Biochemist: The target is the sulfurtransferase complex subunit TusB from Marinobacteraceae: MSCLHILNKAPGEPRFDACLSGLTHGDTLLLIENAVIAVVHNTTDWPEGVKLNVLLDDLEARGLKDAAVGKAWLSVDYPGFVTLTTESEKVVCW

The starting antibody Fv, numbered sequentially along its heavy (HC) and light (LC) chains, is: VH: QVQLVQSGAEVKKPGASVKVSCKASGYTFTYDYIHWVRQAPGQGLEWMGRIDLLSGNTKYAPRLQDRVTMTRDTSTSTVYMELSSLRSEDTAVYYCARYDSGYNSREPSTDYWGQGTTVTVSS VL: DVVMTQSPLSLPVTLGQPASISCKSSQSLLGFFGMTLLNWFQQRPGQSPRRLIYFASDRDSGVPDRFSGSGSGTDFTLKISRVEAEDVGVYYCMQFLKGLQTFGQGTRLEIK

This is the structural model for those sequences.
């Protein structure tokens, strides 16, 4: 069963670590709001087999528009966000 | 440029299985699904299922789930669709496709389809 | 299962005239953020299909602006404002609720 995890907590917040522990093979992660700073904080070991997505609007709002370039993170817009919800069987918000 | 190149035409007898391959080239990103869509002669398009390139997870059309298996080999950028217990009504052109793209800042909104593989099931 | 019903199934059109294709779903295709989970595909004679429209109204890259999609809920329309010879082919709507996908029967567009 694939799950979309939507995370708006930054590194160092308790729910950030809880989300990371809940990621399993085949899941998808989407960073929104303040969580998007995790793209430039290279202190996290993300599980294998998890798709790493970050909301482009929230990167742009924080001056991080190009932060995902050359990394495993995929910047998605709102239509991309909707597409992720159709691809997953379950959605969990942290 | 992304290209999807499929294996060649197949002729099978009823009760046999067929395995069609779809090789992606110019493609380095593994977050997409590859869909399989078939079209019987003179008929419309029928979605068969899809495979997640990263995880290998699959979802199949309920009508076919007992007979279809999709797999991928990430080292060769190839996906496979196997249909078992073939019947005459399985005679069709089988397409692989990537059409979920276009919702991110790095890719244009466009789809990619293989050239199609004709499978003929005759006694 | 979501059933997708297209009309007409055959559409002869004079070059330069408009064309309109209807697609109806057995249930609402409305998703998050008010987006409609419907795509339109074109298949020219002897070719693989090609996506034209996604989310009911957004044109794919390289699709001419004479193609437009509209509709909401369960009723959808693909319009071609001025039909050209290259538009000959079969047009399919497709729903993608919850990852399962269903095509309509197809509408064959021909120049008369």
């Amino acid at each position: 069963m694939s799950c979309l995890h939507i995370l708006n907590k930054a590194p160092g917040e308790p729910r950030f670590d809880a989300c990371l522990s809940g990621l399993t093979h085949g899941d998808t992660l989407l960073l929104i709001e303040n969580a998007v700073i995790a793209v430039v904080h290279n202190t996290t070991d993300w599980p294998e087999g998890v798709k790493l997505n970050v909301l482009l609007d929230d990167l742009e709002a924080r001056g991080l528009k190009d932060a995902a370039v050359g990394k495993a993170w995929l910047s998605v817009d709102y239509p991309g966000f909707v597409t992720l919800t159709t691809e997953s069987e379950k959605v969990v918000c942290w | 440029q992304v290209q999807l190149v499929q294996s060649g035409a197949e002729v099978k007898k009823p009760g046999a299985s067929v395995k069609v391959s779809c090789k992606a080239s110019g493609y380095t990103f593994t977050y997409d699904y590859i869909h399989w869509v078939r079209q019987a002669p003179g008929q419309g398009l029928e979605w068969m299922g899809r495979i997640d390139l990263l995880s290998g997870n699959t979802k199949y059309a309920p009508r076919l789930q007992d007979r279809v298996t999709m797999t991928r080999d990430t080292s060769t950028s190839t996906v496979y669709m196997e249909l078992s217990s073939l019947r005459s009504e399985d005679t069709a052109v089988y397409y692989c496709a990537r059409y979920d793209s276009g919702y991110n800042s790095r890719e244009p909104s466009t789809d990619y389809w293989g050239q199609g593989t004709t499978v003929t099931v005759s006694s | 299962d979501v059933v997708m019903t297209q009309s007409p199934l055959s559409l002869p059109v004079t070059l330069g005239q408009p064309a309109s294709i209807s697609c109806k779903s057995s249930q609402s295709l409305l998703g998050f953020f008010g987006m409609t989970l419907l795509n339109w595909f074109q298949q020219r004679p002897g070719q693989s299909p090609r996506r034209l429209i996604y989310f009911a109204s957004d044109r794919d890259s390289g699709v001419p602006d004479r193609f437009s999609g509209s509709g909401s809920g369960t009723d959808f329309t693909l319009k071609i404002s001025r039909v050209e010879a290259e538009d000959v082919g079969v047009y399919y709507c497709m729903q993608f609720l919850k990852g399962l996908q269903t095509f309509g029967q197809g509408t064959r567009l021909e120049i008369k």

Structural biologist: Every structure and every verdict on binding here comes from prediction, not measurement.

Biochemist: What happens in the first round, with LC F96S?

Structural biologist: It is predicted to be severely damaging. LC Phe96, in CDR-L3, rests against the target's helical Thr86, and with serine the antibody cannot be placed reliably. A small polar side chain probably cannot cover that threonine as the ring does.

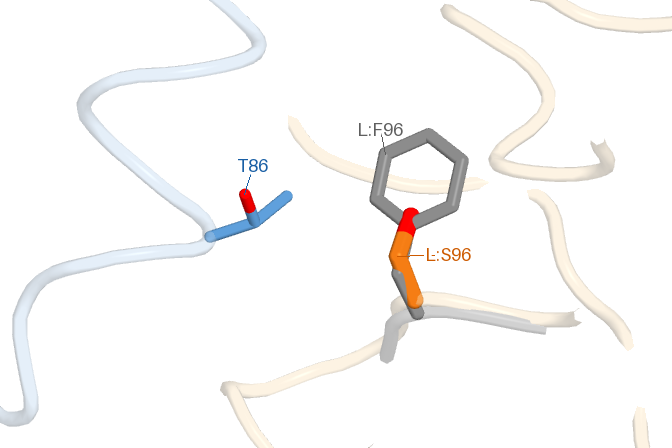
LC F96S overlaid on the earlier pose near target Thr86, with the old side chain gray, the new one orange and the target blue. Each close-up shows one of several predicted models, with close polar atoms joined by dashes; the description keeps to bonds found in a majority of the models.

Biochemist: What about HC Y103F?

Structural biologist: The modelled interaction gets much weaker. HC Tyr103, in CDR-H3, lies against target Gly80 and Thr83, whereas the phenylalanine variant has no dependable binding geometry. Only a hydroxyl is removed, and the starting contacts don't explain its importance.

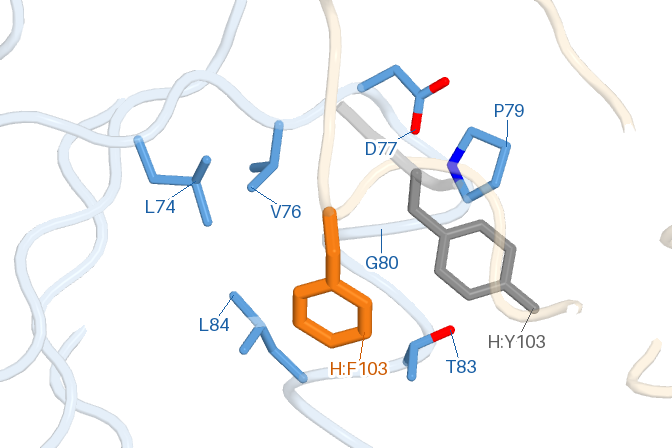
HC Y103F with target residues including Leu74, Gly80 and Thr83.

Biochemist: And HC D52S?

Structural biologist: That is expected to hurt badly. HC Asp52, in CDR-H2, forms a salt bridge with target Lys51. Serine leaves the pose uncertain, plausibly because it cannot balance the lysine's positive charge. The starting design remains the current lead.

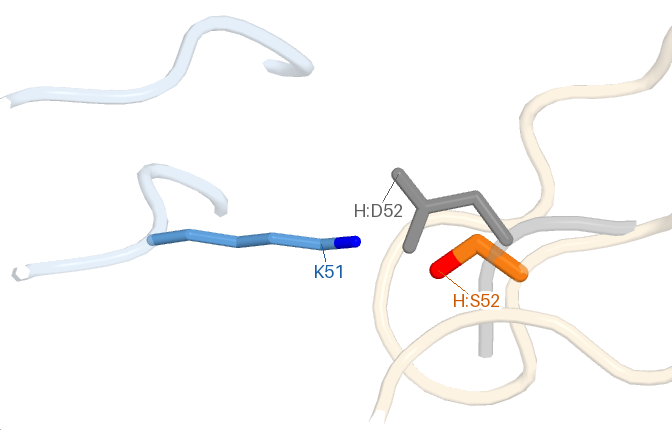
HC D52S overlaid on the earlier pose beside target Lys51.

Biochemist: How does HC G102P fare?

Structural biologist: It is predicted to be highly advantageous, and this variant becomes the current lead. The CDR-H3 glycine has no consistent target contact, while proline's backbone hydrogen-bonds to target Thr83. Next door, HC Tyr103 gains contact with target Leu74 and Leu84 and a hydrogen bond to Glu87, although HC Asn104 lets go of that same Leu74. Proline restricts the backbone, so it may hold the loop in a shape that suits the target's helix.

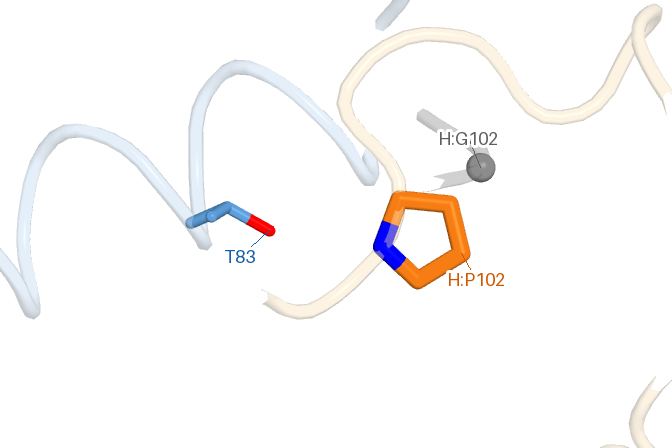
HC G102P beside target Thr83.

Biochemist: What does HC Y31I do?

Structural biologist: The modelled interaction gets weaker. HC Tyr31, in CDR-H1, lies across target strand residues Lys51, Leu52 and Leu74. Its backbone hydrogen-bonds to target Lys51, and its hydroxyl to the backbones of Leu52 and Ala72. Isoleucine merely grazes that lysine, and HC Arg106 loses a salt bridge to target Asp57.

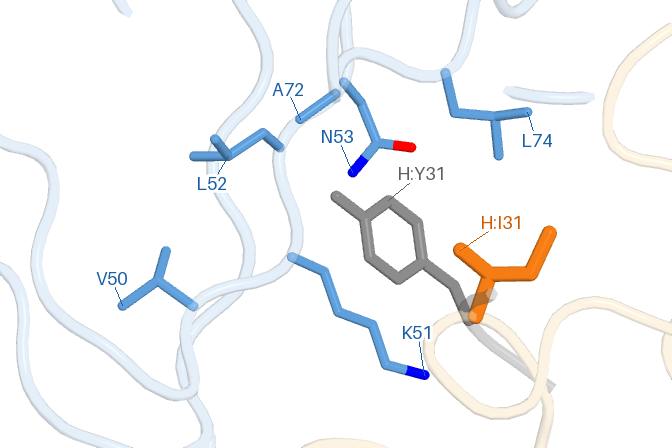
HC Y31I with target Lys51, Leu52, Ala72 and Leu74.

Biochemist: And LC M35F?

Structural biologist: The change is predicted to be neutral, so methionine stays. Either side chain at this CDR-L1 position touches target Pro79 and Val82, suggesting that a ring adds little to an existing hydrophobic contact.

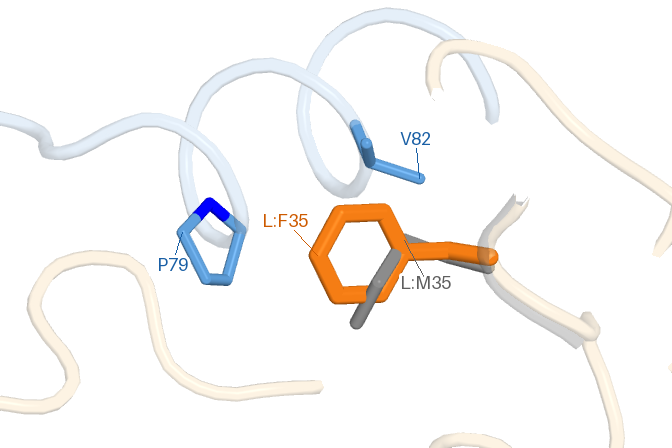
LC M35F beside target Pro79 and Val82.

Biochemist: What comes of HC L54F?

Structural biologist: It is predicted to be tolerated, without gain, and is not kept. HC Leu54, in CDR-H2, meets target Gly49 and Lys51. Phenylalanine also reaches target Val50, but that extra surface apparently counts for little.

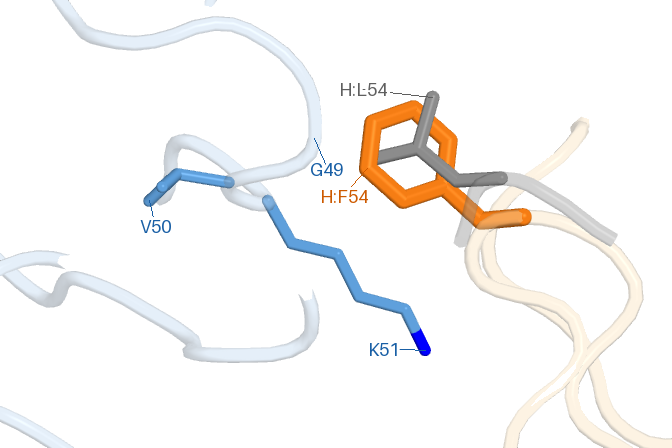
HC L54F with target Gly49, Val50 and Lys51.

Biochemist: How about HC Y31F?

Structural biologist: That is predicted to be deleterious. Phenylalanine preserves the backbone hydrogen bond to target Lys51 and the contacts with Lys51, Leu52 and Leu74. Lacking a hydroxyl, it loses the bonds to the target backbone at Leu52 and Ala72, which seem to matter in this lead.

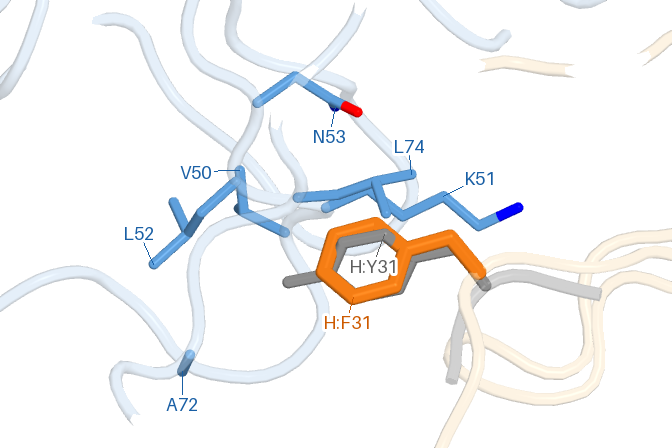
HC Y31F with target Lys51, Leu52, Ala72 and Leu74.

Biochemist: What does the round with LC L37I show?

Structural biologist: The modelled interaction gets stronger, and the change joins HC G102P in the current lead. Both leucine and isoleucine at this CDR-L1 position touch target Thr86. Branching nearer the backbone might improve the fit, but the contacts alone don't explain the gain.

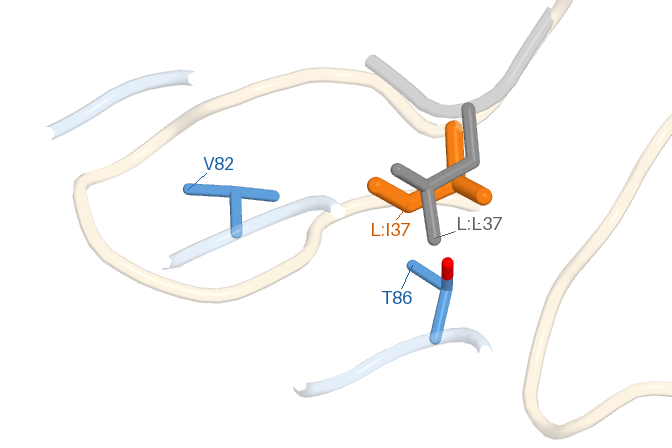
LC L37I beside target Val82 and Thr86.

Biochemist: And the charge reversal HC R106D?

Structural biologist: It is predicted to be neutral, and arginine stays. In the current lead, HC Arg106 of CDR-H3 touches target Leu56 and pairs with Glu60, but also sits near the positive Lys65. Aspartate makes no lasting contact, while new hydrogen bonds link HC Tyr33 to target Lys51 and HC Asn104 to the backbone of target Ser75. Gains and losses may cancel.

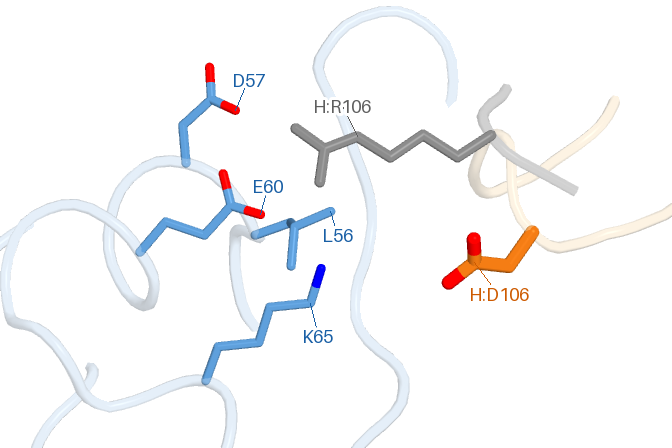
HC R106D with target Leu56, Asp57, Glu60 and Lys65.

Biochemist: What about its neighbour, HC S105H?

Structural biologist: That is expected neither to help nor to hurt, so it is left out. HC Ser105 hydrogen-bonds to target Asp77 through both backbone and side chain. Histidine keeps the backbone bond and exchanges the other for contact with target Pro79, apparently an even trade.

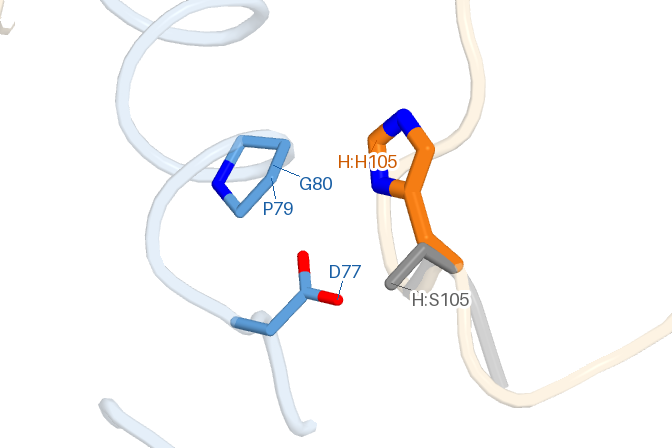
HC S105H with target Asp77, Pro79 and Gly80.

Biochemist: How does LC K98H compare?

Structural biologist: The modelled interaction is about the same, and lysine remains. LC Lys98, in CDR-L3, only brushes target Thr86, Ser88 and Glu89, and histidine just skims the threonine. Neither seems to contribute much.

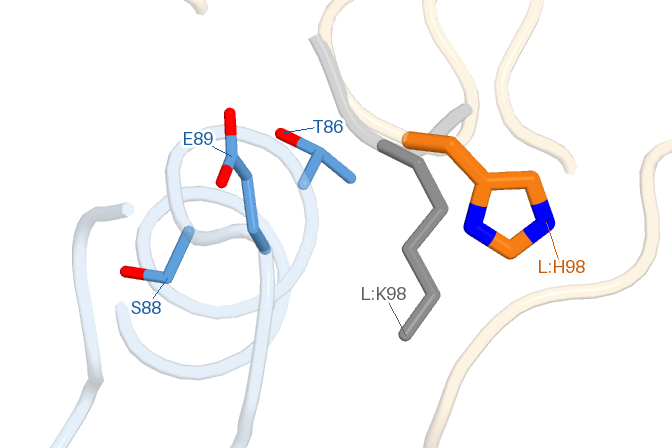
LC K98H with target Thr86, Ser88 and Glu89.

Biochemist: And LC M35Y?

Structural biologist: It is predicted to be tolerated but no better, and is not adopted. Tyrosine meets target Pro79 and Val82 just as methionine and phenylalanine do, so this patch appears to accept various large side chains.

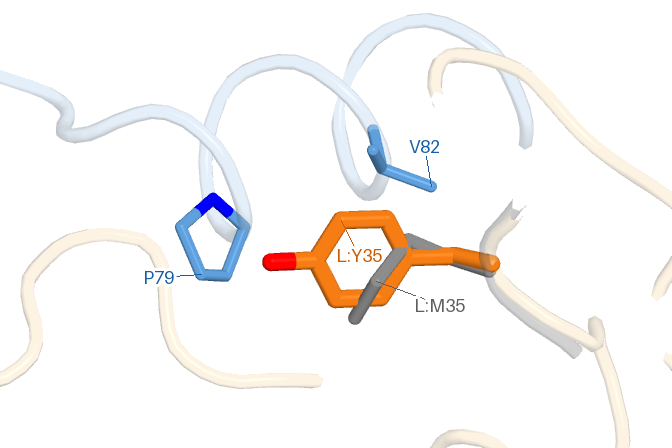
LC M35Y beside target Pro79 and Val82.

Biochemist: What happens with HC Y103V?

Structural biologist: The change is expected to hurt. HC Tyr103 now lies against target Leu74, Thr83, Leu84 and Glu87, hydrogen-bonding to that glutamate. Valine retains the backbone bond to target Asp77 and touches Leu74, Val76, Gly80 and Thr83, but loses Leu84 and Glu87. Together with the phenylalanine result, this suggests that both reach and a polar tip matter.

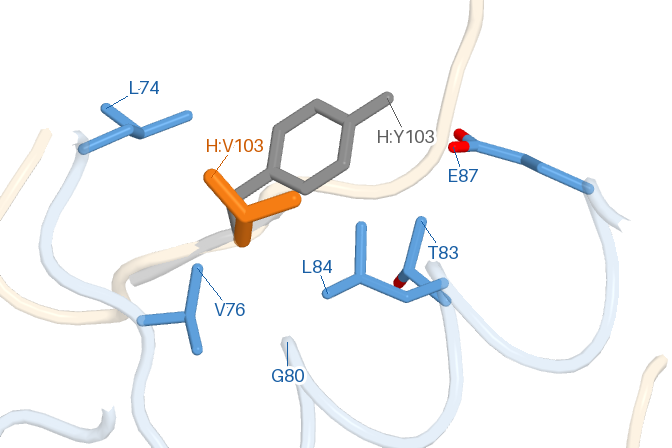
HC Y103V with target residues including Leu74, Thr83, Leu84 and Glu87.

Biochemist: What about LC G99I?

Structural biologist: It is predicted to be beneficial and enters the current lead. LC Gly99, in CDR-L3, makes a backbone-to-backbone hydrogen bond with target Thr86. Isoleucine instead lies along target Glu87, Ser88 and Glu89, where the helix runs into a loop, and HC Tyr33 gains a hydrogen bond to target Lys51. The broader contact plausibly outweighs the lost bond, since even glutamates offer nonpolar carbons.

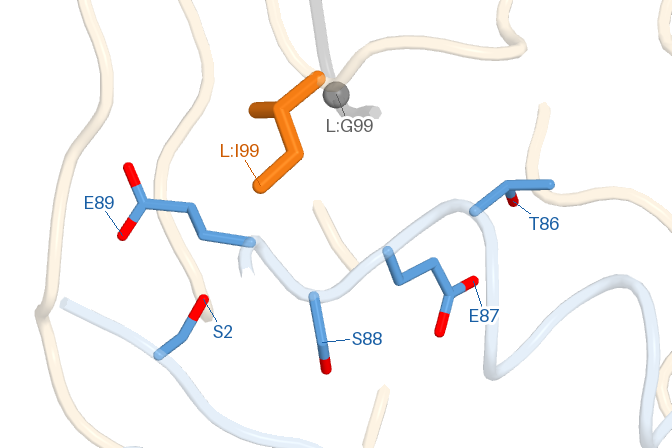
LC G99I with target Thr86, Glu87, Ser88 and Glu89.

Biochemist: And HC Y31E?

Structural biologist: That is predicted to be neutral, so tyrosine stays. Glutamate keeps the backbone bond and contact with target Lys51 but gives up Leu52 and Leu74, and HC Tyr33 loses its bond to that lysine. Attraction to the lysine's charge may compensate, which isoleucine and phenylalanine cannot offer. No salt bridge is evident, however, and those changes belong to an earlier lead.

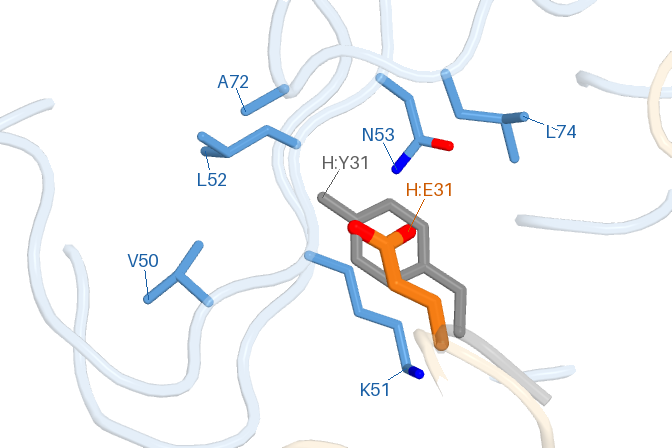
HC Y31E with target Lys51, Leu52 and Leu74.

Biochemist: Which design is best overall?

Structural biologist: The one carrying HC G102P + LC L37I + LC G99I, whose modelled interaction is much stronger than the starting design's: VH: QVQLVQSGAEVKKPGASVKVSCKASGYTFTYDYIHWVRQAPGQGLEWMGRIDLLSGNTKYAPRLQDRVTMTRDTSTSTVYMELSSLRSEDTAVYYCARYDSPYNSREPSTDYWGQGTTVTVSS VL: DVVMTQSPLSLPVTLGQPASISCKSSQSLLGFFGMTILNWFQQRPGQSPRRLIYFASDRDSGVPDRFSGSGSGTDFTLKISRVEAEDVGVYYCMQFLKILQTFGQGTRLEIK

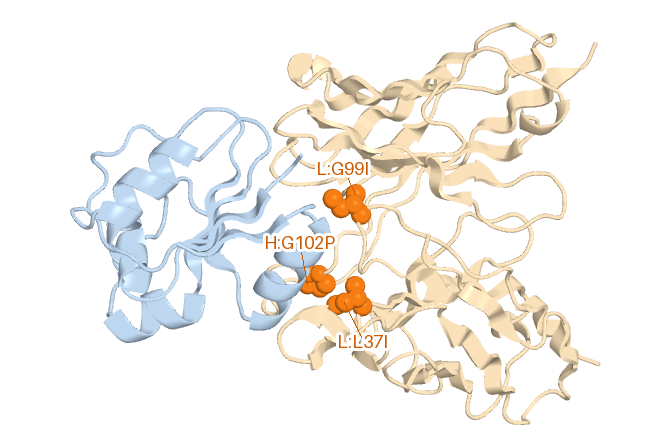
The whole final complex, with the target pale blue, the binder pale orange and side chains that differ from the start as orange spheres.

Biochemist: So what does this target want from a binder?

Structural biologist: The predictions favor close coverage of the target's helix from Tyr78 to Glu87. That means proline at HC 102, tyrosine at HC 103, and LC Phe96 and Ile37 against target Thr86, with LC Ile99 extending the contact into the following loop. LC Phe32, Phe33 and Phe55 also line the helix, though no variant tests them. Around the target's Lys51, the predictions favor a negative charge at HC 52 and tyrosine at HC 31, where glutamate is also tolerated.

There is more latitude at HC 54, 105 and 106 and at LC 35 and 98, where the replacements tried make little difference. The predictions disfavor serine at LC 96 or HC 52, and replacing the tyrosine at HC 31 or HC 103 with a purely hydrophobic side chain, even one as similar as phenylalanine.